The target is the bacterial flagellar secretion chaperone FliS.

Target sequence: MMAATNHKQFDAYKNTEISTANQGKLIIMLYDGAIRFLRLAVENMDPRSYDVVNTNIIKAQDIITELMLSLNMEEGGEIAENLFNIYAYLKKRLLEANIAKDVATVDEVLKLLGDLRSAWEEVSQKEAGRPQAAATELRSQGASFSIQG

Starting minibinder sequence: SDLLDELDELIERVVEKKEEAKKEDNEEKKKEIVKELEEILKEARELLEEVEEEIDENEDDDDDEEEKEELKKIRQVLRLLIALIKIFIDDLQ

The two are predicted to dock like this:
């Protein structure tokens, strides 16, 4: 009953919102890091620099793992589960891209990460960066994405 | 709580160093930023250890479920912060 909890939950969220507002900043910066690593991988997609590709894709996957571990699966419900599945999908696609050395697959992940980052930034401007709101924004865009969503 | 205040301060210090690094081309000043980030990293790890000890001490206390959940949230954010600091240090070197 989201509407029935608006006022009391916002008082509890004030204490969580201070931590959540700073968490939102961290999440956006982690997205920027993952995006930067994947852009480096694309820029170095050449047999002479596949070690750079491997390293940077793994670094991006590690960031996505930390984002997965930060999800509150007990209180986040369907939204947290959807984000978890999206992150798992991204890691799987990156593994496939790394094995195949496939720029197009890295670019697909880059686009999805960019969309997620934009949703997080939009939520941060309104509600201090709650993960549930970002998942809702991405889910409303899910019909335009080619992920299983 | 005191732990949450310490976490927020650490996050703000990391944000400040990221903004300083964006503007910096001088290698000597970049090394100073790295040194400060390493200090923040050490403090974050010490805070994480403290939080983990508090979680262990409260594991058998059924009366403090709300405190246990707050501690677990602080732990999660600290793990994110530590990961971010490591990324920044790697980027500046």

All structures and binding outcomes described here come from computation rather than measurement.

The first candidate combines I11A and Q76H, and is predicted to bind worse than the starting design, which remains the reference. In binder helix 1, I11 rests against target N22 and L26, whereas the much smaller alanine holds no lasting contact. In helix 3, Q76 only grazes target L69, S70 and L71, while histidine lies against S70 and hydrogen bonds to its backbone. The binder also shifts on the target. Lost hydrophobic contact may outweigh the new bond, although the two changes cannot be judged separately.

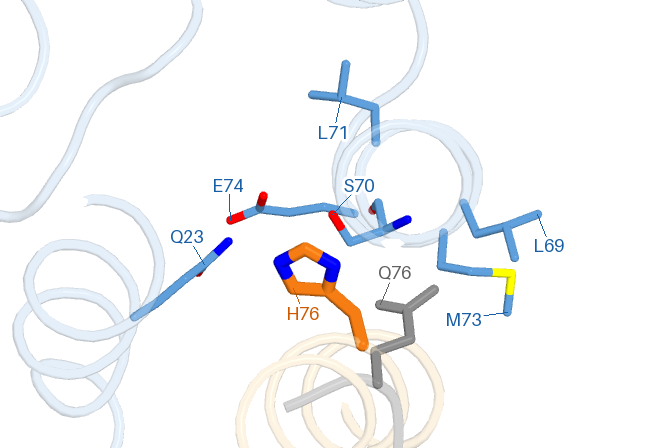
Q76H is shown near target Q23, L69, S70 and L71, with the old side chain in gray, the new one in orange and target residues in blue. Here and below, any dashes link polar atoms that lie close in one sampled model; only those that persist from model to model count as bonds in the text.

With I11D, E12Q, K18A and L80E together, predicted binding is far weaker. In the reference, binder E12 forms a salt bridge with target K25, K18 makes no regular contact, and L80 in helix 3 sits against target L30, E66 and S70. The candidate cannot be placed reliably, so its contacts are unknown. A plausible cause is the replacement of the hydrophobic I11 and L80 by carboxylates, which are costly to bury.

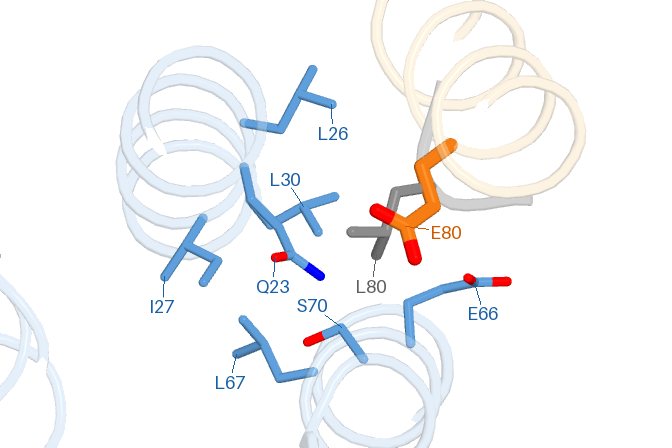
L80E is shown with target L26, L30, E66 and S70.

The combination of I11S, R79K, L80F and L84F is predicted to be severely damaging. Binder R79 only brushes target E66, but L84 lies on target M29 and L30, continuing the nonpolar surface formed by I11 and L80. No dependable binding arrangement emerges. Serine removes hydrophobic bulk at one site while two rigid rings add it at others, and either could spoil the fit.

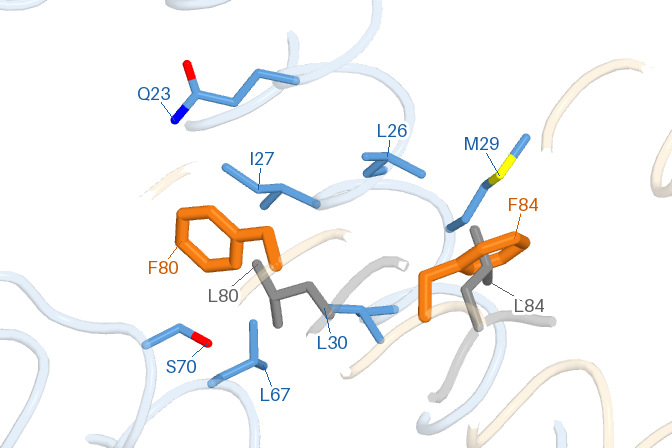
L80F and L84F are shown with target L26, M29, L30 and S70.

Q76F alone makes predicted binding much weaker. The binder's glutamine has only a glancing contact with target L69, S70 and L71, yet with phenylalanine the placement of the whole binder becomes uncertain. The old contacts do not explain so large an effect. One possibility is that a bulky, wholly nonpolar ring suits this spot poorly, since it cannot hydrogen bond to the nearby target backbone as histidine can.

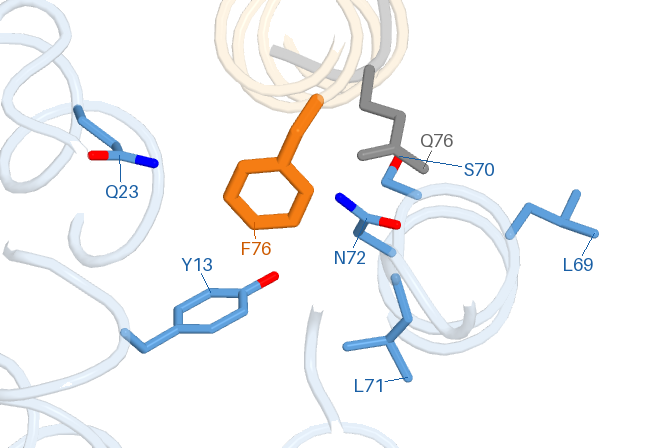
Q76F is shown with target Q23, L69, S70 and L71.

The charge reversal E12K is predicted to be damaging. The salt bridge from binder helix 1 to target K25 disappears, and the lysine finds no stable partner. Elsewhere, binder Q76 gains a hydrogen bond to the backbone of target S70, which is not enough to compensate. Bringing a positive charge near K25 is probably unfavorable in itself.

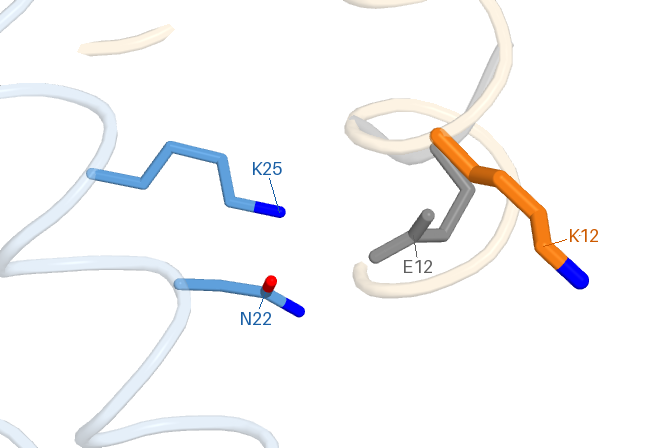
E12K is shown with target N22 and K25.

At the same position, E12D is predicted to be tolerated, with binding about level with the reference, which is kept. The shorter aspartate only skims target N22 and K25 and no longer makes the salt bridge. That bridge therefore seems dispensable. Taken with the lysine candidate, this suggests that the sign of the charge at binder position 12 matters more than a direct ion pair.

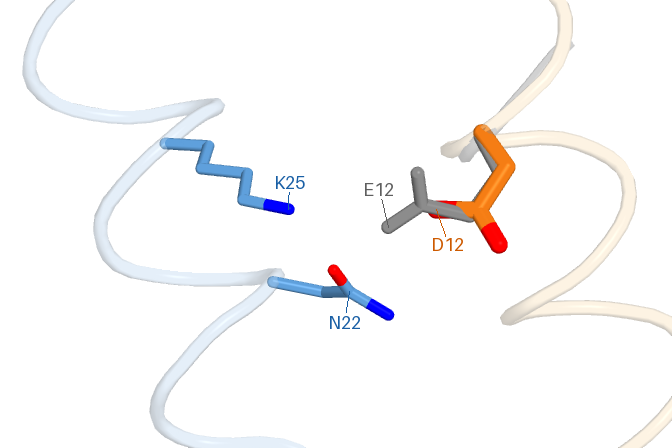
E12D is shown with target N22 and K25.

A candidate carrying only L80R is predicted to bind far worse. The binder's leucine fits against target L30, E66 and S70, whereas the arginine version has no trustworthy placement. Although the acidic E66 might look like a partner for arginine, the site probably needs a compact nonpolar side chain. That reading also fits the earlier candidates with glutamate or phenylalanine here, though both carried other changes.

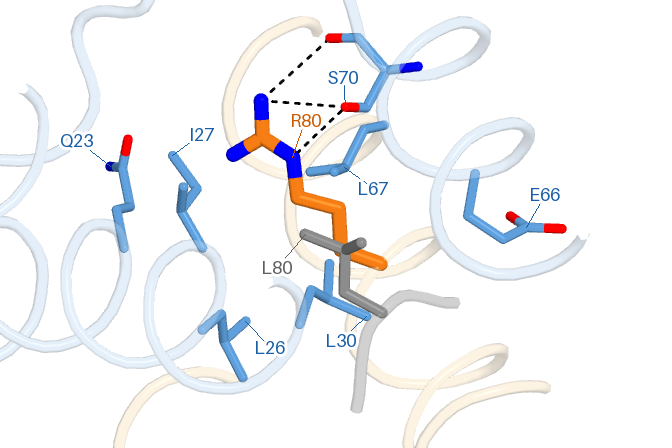
L80R is shown with target L26, L30, E66 and S70.

Together, D5A, E57Y, E67K and K73H are predicted to be advantageous, and this candidate becomes the reference. Binder positions 5, 57 and 67, in helices 1, 2 and 3 respectively, make no sustained target contact before or after. At position 73 in helix 3, a faint contact with target T16 gives way to equally faint ones with S19 and Q23. These contacts do not account for the gain. The binder becomes less negative overall and alanine favors helix formation, but no single change can be credited.

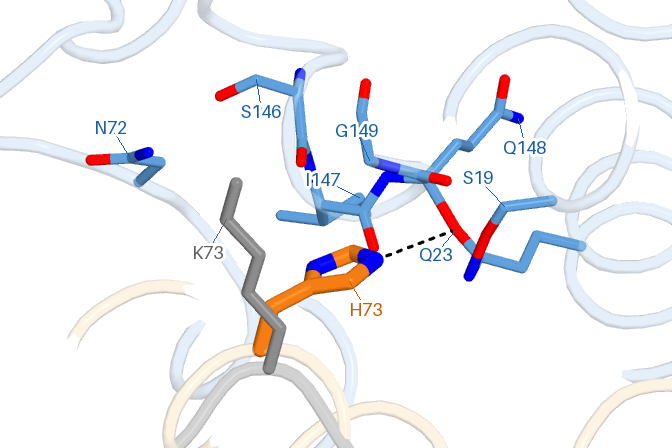
K73H is shown with target S19, Q23 and N72.

When L4N, D8W, R79Y and L81F are added to this reference, predicted binding is far weaker. Beforehand, binder L4 and D8 in helix 1 lean on target N15 and I18 respectively, R79 grazes target E66, and L81 in helix 3 meets target L26. Afterwards, the complex cannot be modelled with confidence. Three larger aromatic side chains may crowd the interface while asparagine removes a nonpolar contact, but their shares are unresolved.

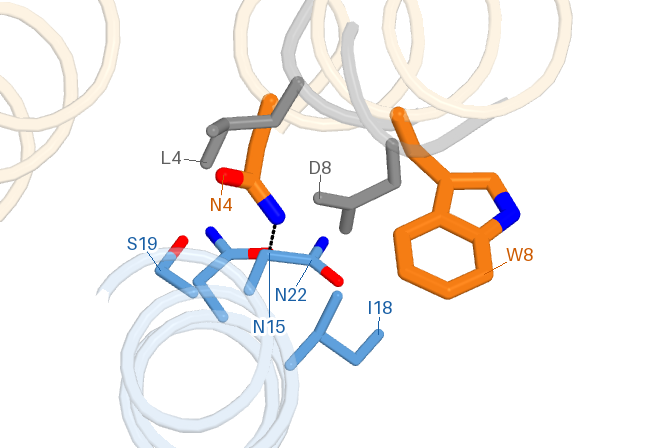
D8W and L4N are shown with target N15, I18, S19 and N22.

The pair D8E and L84I is predicted to be strongly damaging. Glutamate keeps the contact that binder D8 has with target I18, and isoleucine keeps those of L84 with target M29 and L30 while also reaching L26. Meanwhile, binder L80 loses touch with target E66. Such modest differences hardly explain the size of the drop. Isoleucine branches closer to the backbone than leucine and might alter how helix 3 settles, but D8E could also contribute.

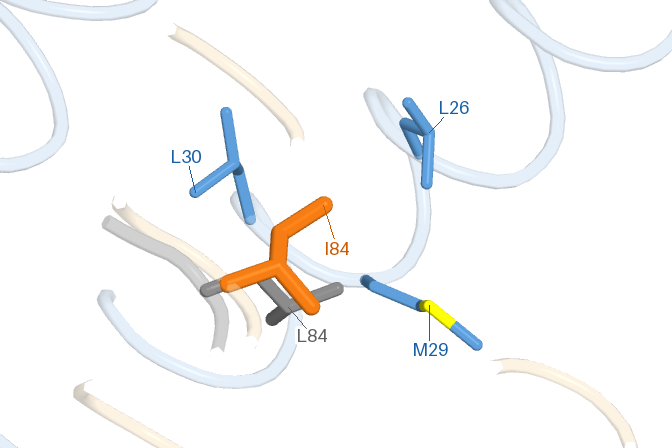
L84I is shown with target L26, M29 and L30.

With L7A as the only change, the binder is predicted to bind better, and the candidate becomes the reference. Neither leucine nor alanine at this helix 1 position is in regular contact with the target, so the benefit appears indirect. A smaller side chain may let the neighboring interface residues settle more comfortably. In this new reference, binder D8 hydrogen bonds to target N22 as well as lying against I18.

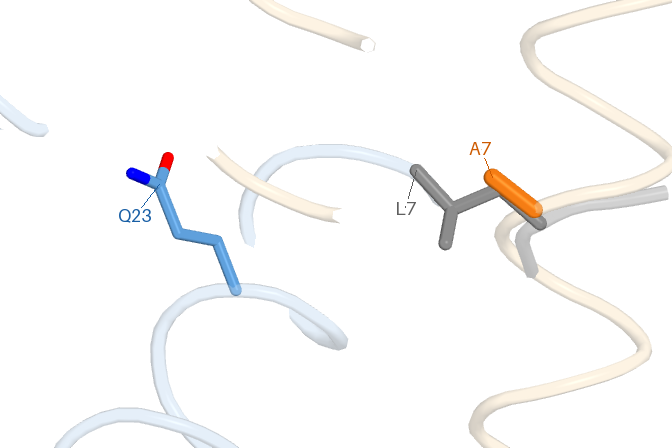
L7A is shown with target Q23.

Predicted binding is weaker for the candidate with D8N, Q76M, L81V and I87V. Asparagine at binder position 8 contacts target N15 and I18 but lacks the hydrogen bond to N22. Methionine at 76 keeps the contact with target S70 and adds Q23. The two valines retain their predecessors' partners, target L26 for position 81 and F37 and I63 for position 87. Elsewhere, binder D91 comes to rest against target R36, and binder V77 loses target Q23. The missing hydrogen bond and thinner hydrophobic coverage are both possible causes.

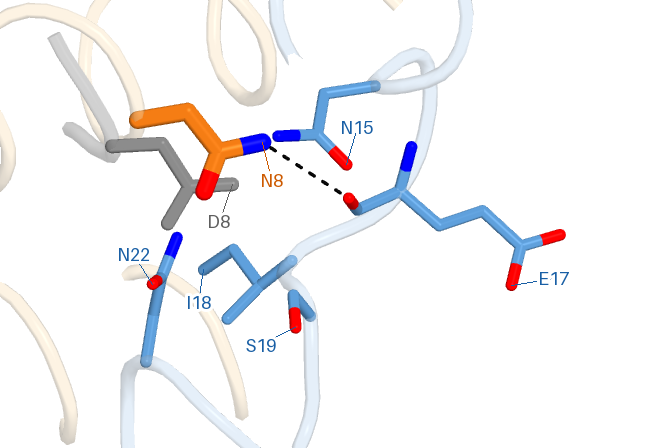
D8N is shown with target N15, I18 and N22.

The candidate pairing D8E with E39P is predicted to bind worse. Glutamate stays against target I18 but gives up the hydrogen bond to N22. Binder position 39 makes no persistent target contact in either form, though proline could distort helix 2. Binder K18 gains a contact with target M29, H73 meets target S19 and bonds to its backbone, and binder E69 is no longer close to the like charge of target E74. However, binder L80 again loses target E66. Both candidates containing D8E share this loss, which hints that the longer side chain disturbs the fit, although it is never tested alone.

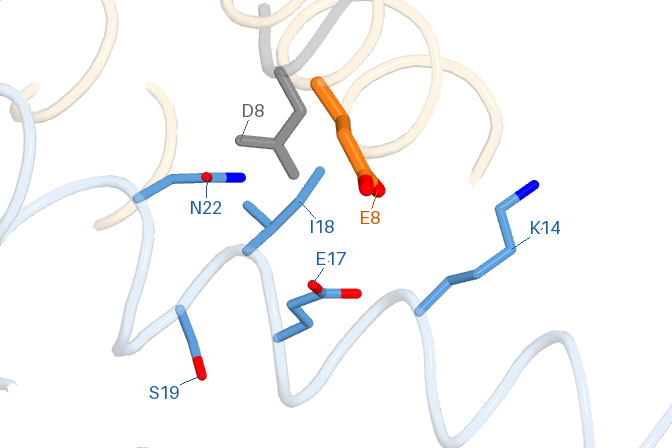
D8E is shown with target I18, S19 and N22.

D91K, near the end of binder helix 3, is predicted to be damaging. Aspartate forms a salt bridge with target R36, whereas lysine lies against that arginine and brings two positive charges together. A new contact between binder K18 and target M29 does not offset this. Exchanging attraction for repulsion is the likely explanation.

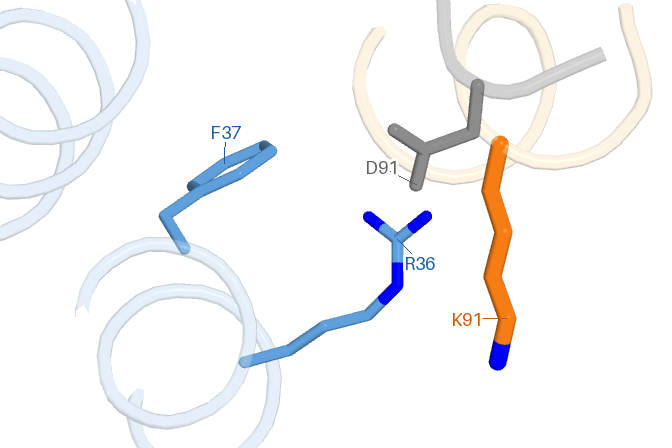
D91K is shown with target R36 and F37.

L3Y and A83M together give stronger predicted binding, and both are carried forward. Binder position 3 has no settled target contact with either side chain. In helix 3, A83 scarcely reaches target E66, but methionine extends across target L30, D62, I63 and E66. In helix 1, D8 leaves target I18 to contact and hydrogen bond with T20, and I11 gains target Q23. The flexible, nonpolar methionine plausibly fills space that alanine leaves empty, although a contribution from L3Y cannot be excluded.

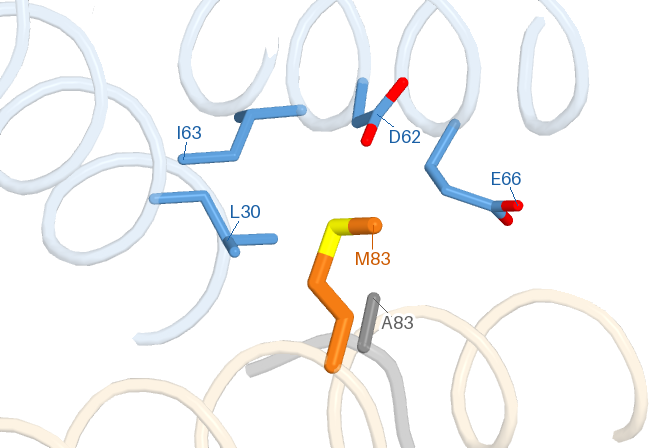
A83M is shown with target L30, D62, I63 and E66.

This candidate is the best design overall. It carries L3Y, D5A, L7A, E57Y, E67K, K73H and A83M, has a confidently modelled interface, and is predicted to bind far better than the starting design.

Final sequence: SDYLAEADELIERVVEKKEEAKKEDNEEKKKEIVKELEEILKEARELLEEVEEEIDYNEDDDDDEEKKEELKHIRQVLRLLIMLIKIFIDDLQ

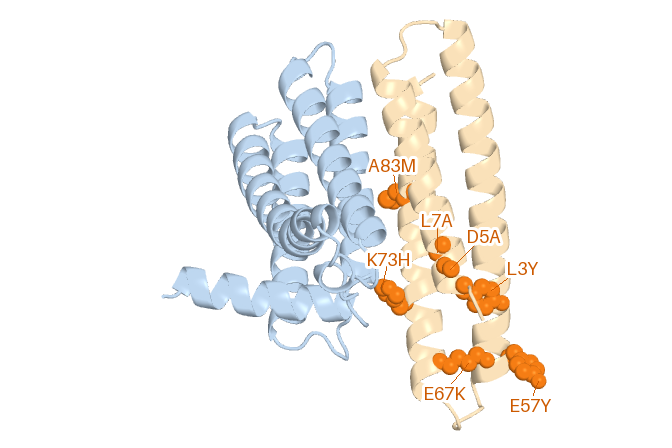
The final complex is shown with the target in pale blue, the binder in pale orange and side chains that differ from the start as orange spheres.

The predictions favor a binder that covers target L26, M29, L30, F37 and I63 with a mostly aliphatic surface. Helix 3 supplies most of it through L80, L81, M83, L84 and I87, with F88 and the helix 1 residues I11 and V15 alongside. Leucine is favored at binder position 80 and a long, flexible nonpolar side chain at 83, though the case for most individual residues in this surface rests on combined changes.

Around that surface, the predictions favor polar partners: binder D8 hydrogen bonding to target T20 and N22, H73 to target S19 and Q23, and D91 pairing with target R36. Either acidic residue serves at binder position 12, and alanine is preferred to leucine at 7. They disfavor lysine at 12 or 91, arginine at 80 and phenylalanine at 76. With less certainty, they also argue against replacing D8, shrinking I11, or exchanging the interface leucines for aromatic, acidic or β-branched residues.